# Side-chain requirements for a minibinder against a YchJ-like protein

## The site and the starting design

An exposed stretch of β-structure poses an awkward chemical problem for a binder. Nonpolar side chains, which are favourably buried, lie among charges and backbone groups that give up water only at a cost. A binder has to cover the former while leaving the latter solvated or supplying them with new partners. The site considered here belongs to the YchJ-like middle NTF2-like domain-containing protein from Sphingobacterium, and the binder is a 66-residue minibinder with two helices.

Target sequence: MIKANDACPCCSGSAFSECCQLIHLSPAKAQTAEALMRARYSAFATADIDFLYNTYHPTTKRFQNKNSIRQWAMENKWMQLVILKSTIHTVEFEAHYLDANMEVQVHHEKSTFKKQGELWYYVDGH

Starting binder sequence: QHKDEPKFIRFFDDMFDEMLEAARQAGASDKQIAAMERKLARKRKKFIRKVKRFVRKNDRKIAAQQ

Here is the predicted structure of the unmutated complex.
């Protein structure tokens, strides 16, 4: 279980309570696509499945399954997030994790985000 | 200090112990367990090297932001 003053899983260098936890409690505090992306990574690391599901953009949310998200989040040990490039609407990153076979994996993704009202949403990634 | 290094090693060691315990419960012999331990010890060395690489890379990135 992560504690409030532990380093944030997103590797920002700030404490969880001063970083992604604020966004988990109030999603409107994600002021950029990168901030939302970091908060979503931390939600995988802390198994906050509702945050992950509810931050999908409406156009892609219908294709998501909470149980599949939960299984993916919980069967892996999330080790490090590396942000490679951020634009207004995209974040390219690597997520390093230890899989169920005890192998280090790197998930590379270029993710697309949209702001709708005051909230950022994750659309999809490649 | 590399606070994340001990946490990641603990991730590996917890899975290591779980895998060995599951093998014992499935009836693995002492010889089979010893062979698994040797294989997992080799994986552990590789894993620790990868963790140290990640930590060094992250430290350089933070320093570059000054």
């Amino acid at each position: 279980m992560i504690k409030a003053n532990d380093a944030c899983p997103c590797c920002s260098g700030s404490a969880f309570s001063e970083c992604c936890q604020l966004i988990h409690l109030s999603p409107a505090k994600a002021q950029t696509a990168e901030a939302l992306m970091r908060a979503r990574y931390s939600a995988f690391a802390t198994a906050d499945i509702d945050f992950l599901y509810n931050t999908y953009h409406p156009t892609t949310k219908r294709f998501q399954n909470k149980n599949s998200i939960r299984q993916w989040a919980m069967e892996n040990k999330w080790m490090q997030l590396v942000i490679l490039k951020s634009t207004i609407h995209t974040v390219e990153f690597e997520a390093h994790y230890l899989d169920a076979n005890m192998e280090v994996q790197v998930h590379h993704e270029k993710s697309t985000f949209k702001k709708q009202g005051e909230l950022w949403y994750y659309v999809d990634g490649h | 200090q590399h606070k994340d290094e001990p946490k990641f090693i603990r991730f590996f060691d917890d899975m290591f112990d779980e895998m060995l315990e599951a093998a014992r419960q499935a009836g693995a012999s002492d010889k089979q367990i010893a062979a698994m331990e040797r294989k997992l010890a080799r994986k552990r060395k590789k894993f620790i090297r990868k963790v140290k690489r990640f930590v060094r890379k992250n430290d350089r990135k933070i320093a570059a932001q000054q």

All structures and binding outcomes described here come from computational prediction, and none has been measured in a laboratory.

The site is formed mainly by two target segments, Lys77 to Leu84 and Glu94 to Val106. On the binder's first helix, Phe8 lies against target Met79 and Phe11 against target Lys77, while Phe12, Met15 and Met19 gather around target Met102. The second helix presents Leu40, Lys43, Phe47, Lys50 and Phe54. Each design below is made from, and compared with, the best one so far, called the working design.

## The helical faces over target Met79 and Leu98

The substitution F47Y, in the second helix, is predicted to weaken binding. Binder Phe47 rests on the nonpolar side chains of target Met79, Leu98 and Val104, whereas the tyrosine variant cannot be placed reliably on the target. A plausible reason is that the added hydroxyl would be buried without a hydrogen-bonding partner. Phenylalanine stays.

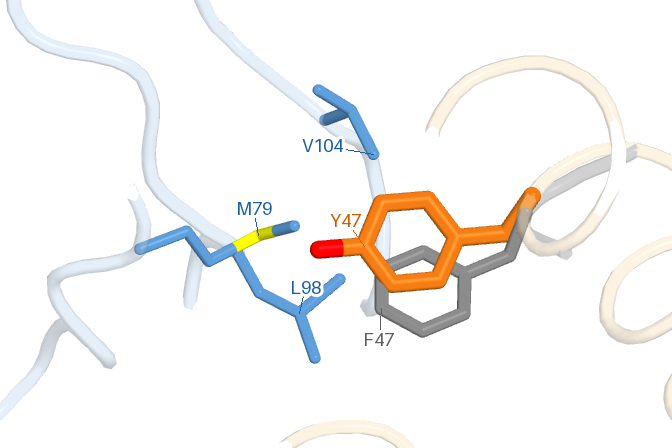
F47Y laid onto the earlier design's pose, with the old side chain in gray, the new one in orange and target Met79, Leu98 and Val104 in blue. In every panel, a dashed line is a polar contact in that particular model; the description keeps to bonds found in a majority of the models.

With F54Q, two turns further along the same helix, the modelled interface deteriorates. Binder Phe54 contacts target Met79 and Gln80, and the glutamine variant yields no dependable complex. A polar amide may be a poor cover for this surface, and the substitution is dropped.

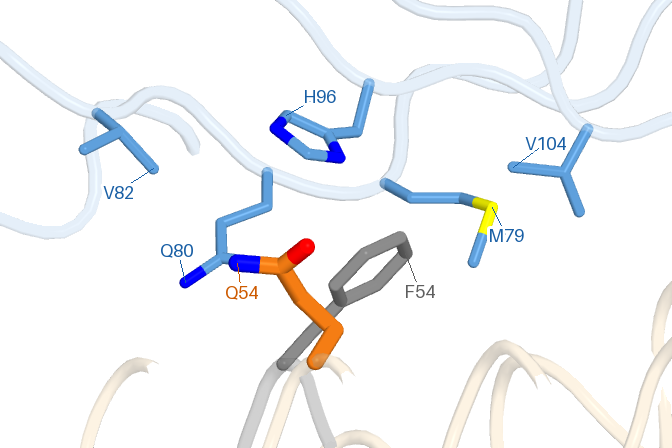
F54Q with target Met79, Gln80, Val82, His96 and Val104.

F8L+F47W alters both helices and is predicted to be harmful. Both original phenylalanines touch target Met79, and with one made smaller and the other larger, the binder's position becomes uncertain. Lost coverage or crowding could be responsible, but this design cannot separate them. Neither substitution is kept.

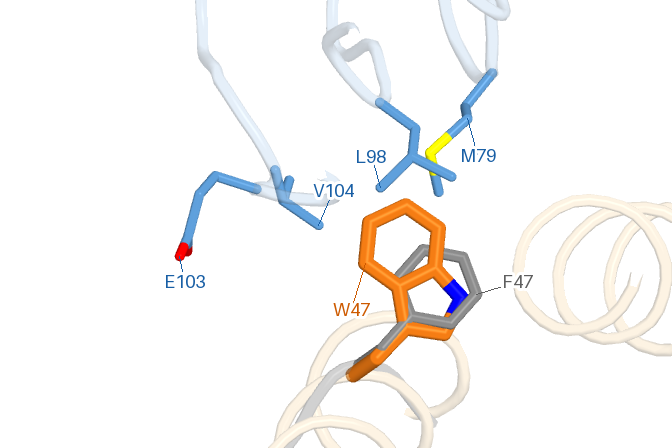
F47W laid onto the earlier design's pose, beside target Met79, Leu98, Glu103 and Val104.

The design carrying F11I, in the first helix, is predicted to bind more tightly. Phenylalanine meets only target Lys77, while isoleucine reaches Met79 as well. Elsewhere, binder Phe8 gains target Gln80, binder Met15 gains target Ala100, and binder Glu18 forms a salt bridge with target Lys77. The compact, branched side chain may let the whole helix settle more closely. F11I enters the working design.

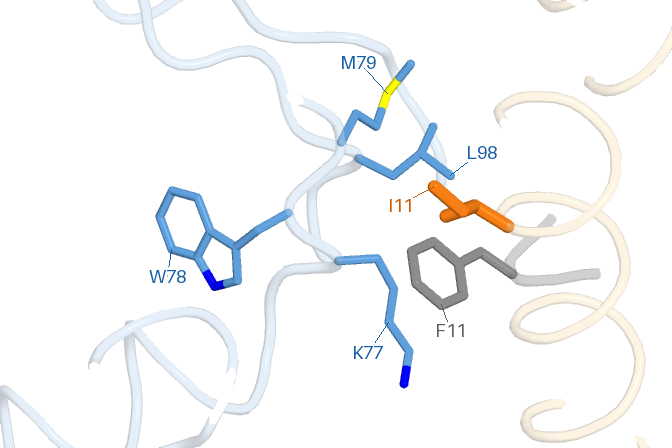
F11I with target Lys77, Trp78, Met79 and Leu98.

At the next position, F12H is predicted to weaken binding greatly. Binder Phe12 covers target Leu98 and Met102, and with histidine no trustworthy arrangement emerges. Imidazole is aromatic but smaller and much more polar than phenyl, which probably suits these two hydrophobic partners badly. Phe12 is retained.

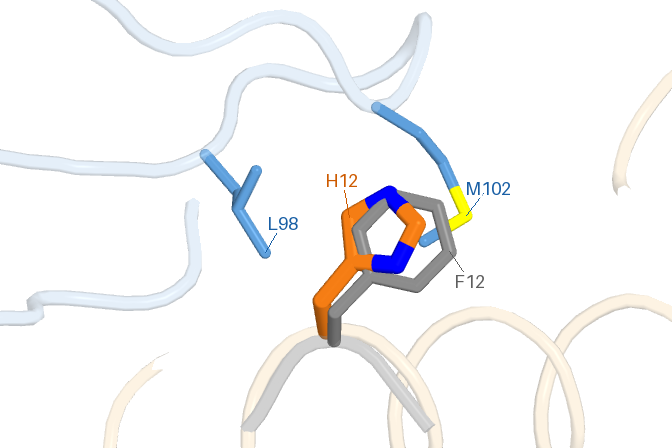
F12H laid onto the earlier design's pose, next to target Leu98 and Met102.

## Around target Gln80 and His96

F54L, in the second helix, improves the modelled interface by a large margin. In the working design, binder Phe54 now lies against target His96, whereas leucine only grazes target Met79, Gln80 and His96. These contacts do not explain the gain. Taken with the glutamine result, it may mean that the position suits a nonpolar side chain less bulky than a ring. Leu54 is carried forward.

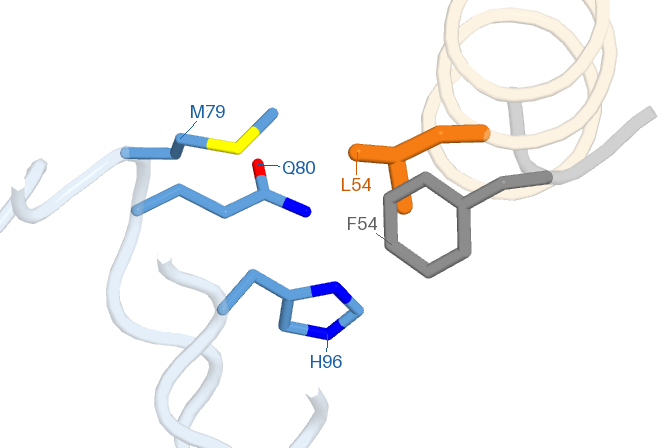
F54L with target Met79, Gln80 and His96.

With K3L, in the N-terminal loop, the binder is predicted to bind much more tightly. Lysine has no persistent partner, but leucine settles against target His96. Binder His2 and Asp4 gain backbone hydrogen bonds to target Gln80, and binder Phe8 also reaches His96. Three contacts are given up: the salt bridge from binder Lys43 to target Glu103, the packing of binder Phe47 against target Met79, and a hydrogen bond from binder Asn58 to target Gln80. Leucine appears to anchor a loose terminus so that its backbone can engage the target strand. It joins the working design.

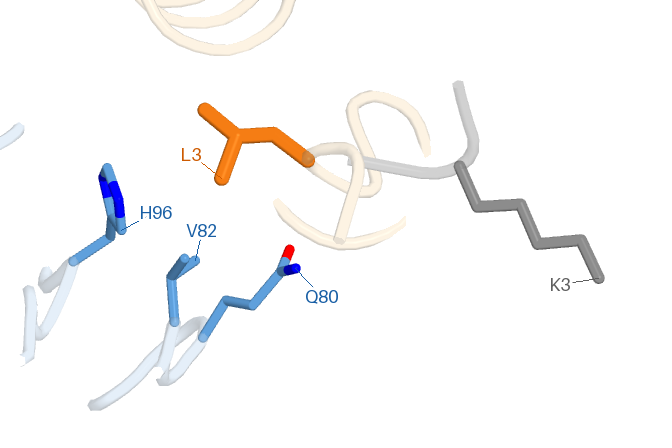
K3L with the old binder laid onto the new pose, showing target Gln80, Val82 and His96.

## The centre and rim of the helical interface

M15A+K61R, with one substitution in each helix, is predicted to be helpful. Binder Met15 spans target Lys77, Leu98, Ala100 and Met102, of which alanine keeps only Met102. Binder Arg61 preserves the lysine's salt bridge to target Glu94 and adds packing against Leu84. The contacts of binder Lys43 with target Glu103 and of binder Phe47 with target Met79 return. Either relief of crowding at position 15 or the longer reach of arginine could account for the result, and the two are carried forward together.

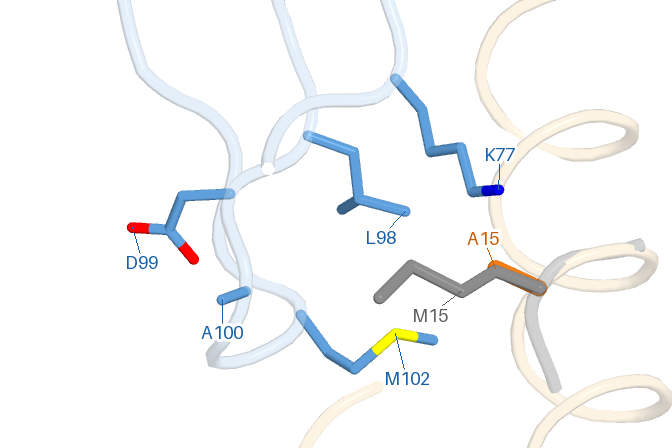
M15A with target Lys77, Leu98, Asp99, Ala100 and Met102.

The design with D4A+F47S is predicted to bind more weakly. Serine only brushes target Met102 and Val104, leaving much of the patch beneath the former ring uncovered. In the loop, Ala4 lacks the backbone hydrogen bond that Asp4 makes to target Gln80, and its neighbours rearrange. Binder Leu3 leaves target His96 for Met79 and Gln80, while binder Gln1 and His2 lose their hydrogen bonds to the strand. Either substitution could be costly, and both are discarded.

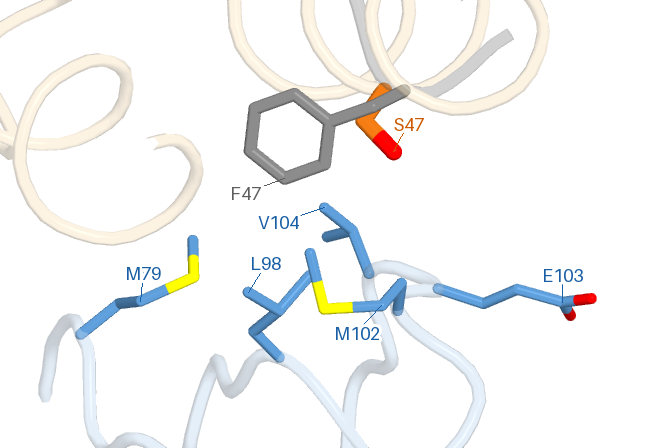
F47S with target Met79, Leu98, Met102, Glu103 and Val104.

F8M+D30E leaves predicted binding about the same. Binder Met8 keeps target Met79 and His96, though not Gln80, suggesting that a long, flexible side chain can do much of the ring's work. Position 30, in the second helix, has no lasting target contact with either acid. The working design is unchanged.

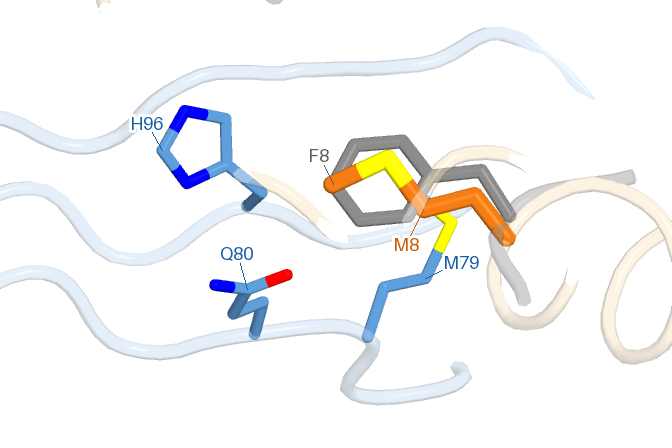
F8M with target Met79, Gln80 and His96.

I11Y is predicted to be harmless, though without benefit. Tyrosine retains the contacts with target Lys77 and Met79, adds Trp78 and hydrogen-bonds to that residue's backbone. Meanwhile, neighbouring binder Phe12 loses target Leu98, so gain and loss may cancel. Isoleucine stays.

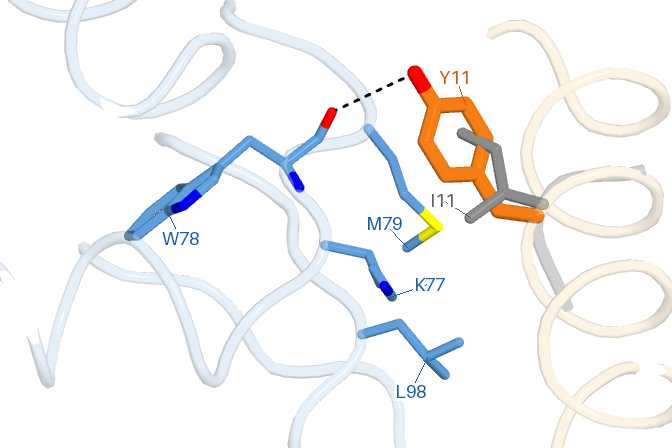
I11Y with target Lys77, Trp78, Met79 and Leu98.

After E18Q, further along the first helix, the modelled interface is about as good as before. The salt bridge from binder Glu18 to target Lys77 gives way to a marginal contact. Exposed ion pairs often contribute little because water competes for both charges, which may be the case here. The substitution is not adopted.

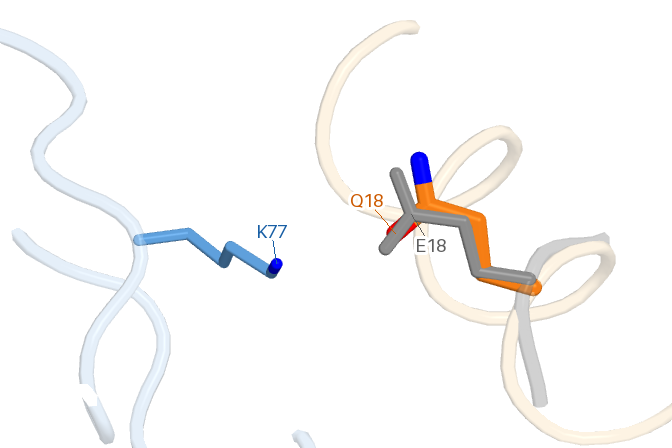
E18Q beside target Lys77.

## The N-terminal loop and the helical positions around it

F8L, this time alone, is predicted to be very harmful. Binder Phe8 bridges target Met79, Gln80 and His96, while leucine touches only Met79. The loop loses contacts too: binder Gln1 with the backbone of target Leu81, binder His2 with target Gln80, and binder Leu3 with target His96, which binder Leu54 now meets. Since methionine is tolerated at position 8, the likely requirement is enough reach to meet His96, with or without a ring. Phe8 remains.

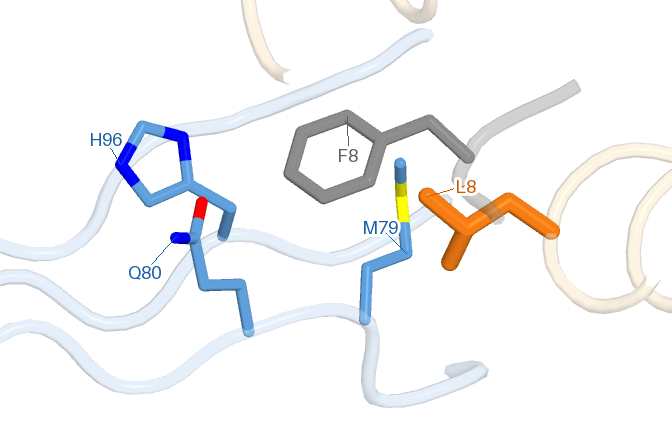
F8L with target Met79, Gln80 and His96.

The loop substitution H2S has no appreciable effect on predicted binding. Serine makes the same backbone hydrogen bond to target Gln80 as histidine, consistent with a position that works through its main chain. The working design keeps His2.

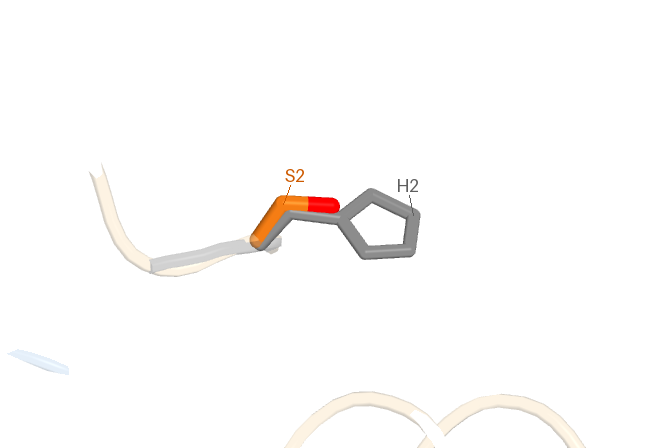
H2S, with no target residue near enough to be drawn.

With L3Y, the modelled interface deteriorates. Tyrosine keeps the leucine's packing against target His96, hydrogen-bonds to it and also touches Gln80. Binder Leu54 gains target His96, and binder Lys57 pairs with target Glu94. However, binder Gln1, His2 and Asp4 all lose their hydrogen bonds to target Leu81 or Gln80. The larger ring probably makes its own contacts at the expense of the loop's alignment with the strand, and leucine is retained.

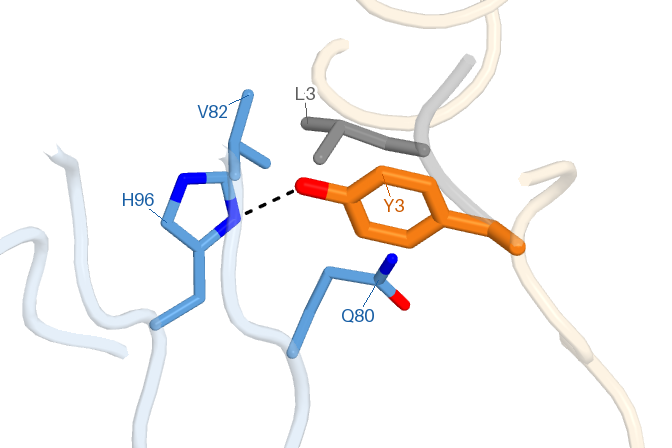
L3Y with target Gln80, Val82 and His96.

The I11M+L54P design is predicted to bind far more weakly. Binder Met11 keeps target Lys77 and Met79 and adds Leu98. Binder Leu54 by now rests on target Val104 and Val106, whereas proline makes no stable contact, and the first three loop residues also lose interactions. Proline lacks an amide hydrogen and tends to distort helices, making it the likelier cause, although the pair does not isolate it. Both substitutions are set aside.

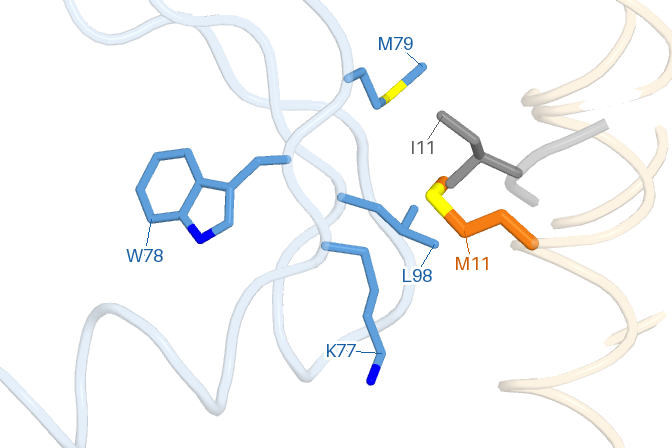
I11M with target Lys77, Trp78, Met79 and Leu98.

At the binder's N-terminus, Q1A is predicted to be neutral. Glutamine hydrogen-bonds to the backbone of target Leu81 and lies against Val82, while alanine only skims Val82. Elsewhere, binder Ala15 picks up target Lys77. Contacts at a chain end may be too mobile to contribute much, and the working design stays as it is.

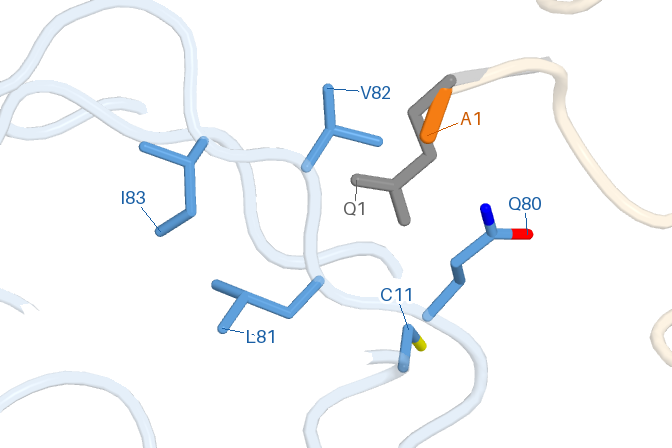
Q1A with target Cys11, Gln80, Leu81, Val82 and Ile83.

E18Q+F47M is expected to bind about as tightly as the working design. Binder Gln18 again has little contact with target Lys77. Binder Met47 keeps only Val104 of the ring's three target partners, and binder Leu54 loses that valine. As E18Q alone is neutral, methionine seems acceptable at position 47, perhaps because it remains sizeable and nonpolar. Neither substitution is taken forward.

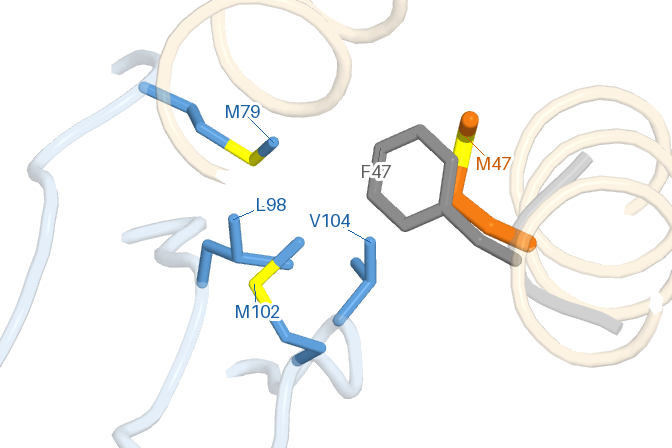
F47M with target Met79, Leu98, Met102 and Val104.

With Q1K, predicted binding is essentially unaltered. Lysine gives up the glutamine's contacts with target Leu81 and Val82 and makes only glancing contact with target Cys11 and Gln80. As with alanine, this suggests that the first side chain matters little. Gln1 is kept.

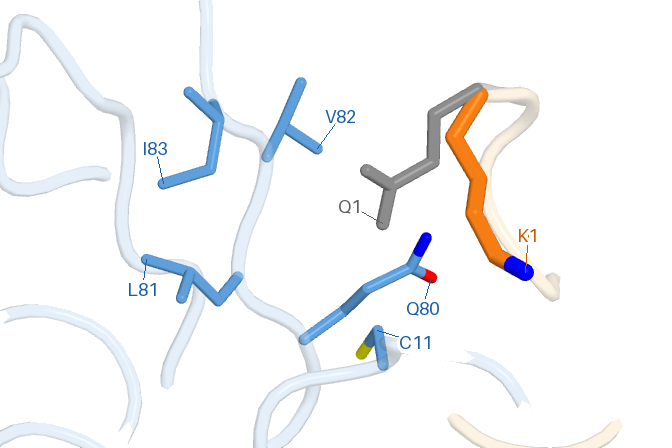
Q1K with target Cys11, Gln80, Leu81, Val82 and Ile83.

## The interface as a whole

The best design overall carries K3L+F11I+M15A+F54L+K61R and is predicted to bind far more tightly than the starting design, in a confidently modelled complex.

Final binder sequence: QHLDEPKFIRIFDDAFDEMLEAARQAGASDKQIAAMERKLARKRKKFIRKVKRLVRKNDRRIAAQQ

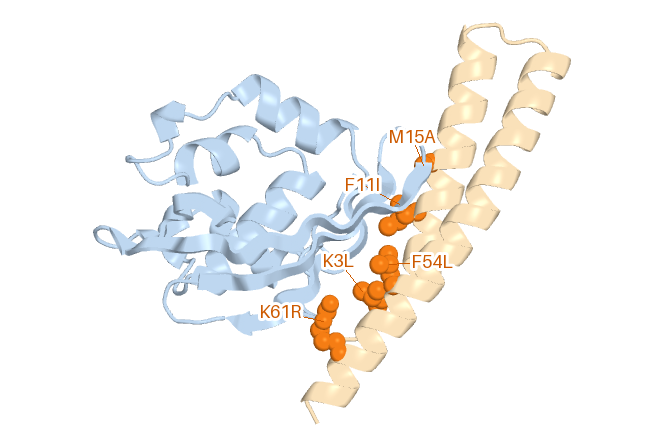
The whole final complex, with the target in pale blue, the binder in pale orange and the side chains that differ from the start as orange spheres.

The predictions favour a nonpolar face over target Met79, Leu98, Met102 and Val104, with each side chain sized to its place. On the binder, this means phenylalanine at position 12, phenylalanine or methionine at 8 and 47, and leucine at 54. At 11, isoleucine is preferred to phenylalanine, and tyrosine serves about as well as isoleucine. Alanine at 15 and arginine at 61 are favoured as a pair.

They also favour an N-terminal loop held along target Gln80 and Leu81 by hydrogen bonds involving the backbone, with binder Leu3 and Phe8 both meeting target His96. The side chains at binder positions 1, 2 and 18 appear more forgiving.

The substitutions to avoid, on these predictions, are those that bring polar groups into the nonpolar face at 12, 47 or 54, leucine at 8, tyrosine or lysine at 3, and probably proline within the second helix. A side chain that leaves the loop and both helices well seated tends to do more for the modelled interface than one that merely adds contacts of its own.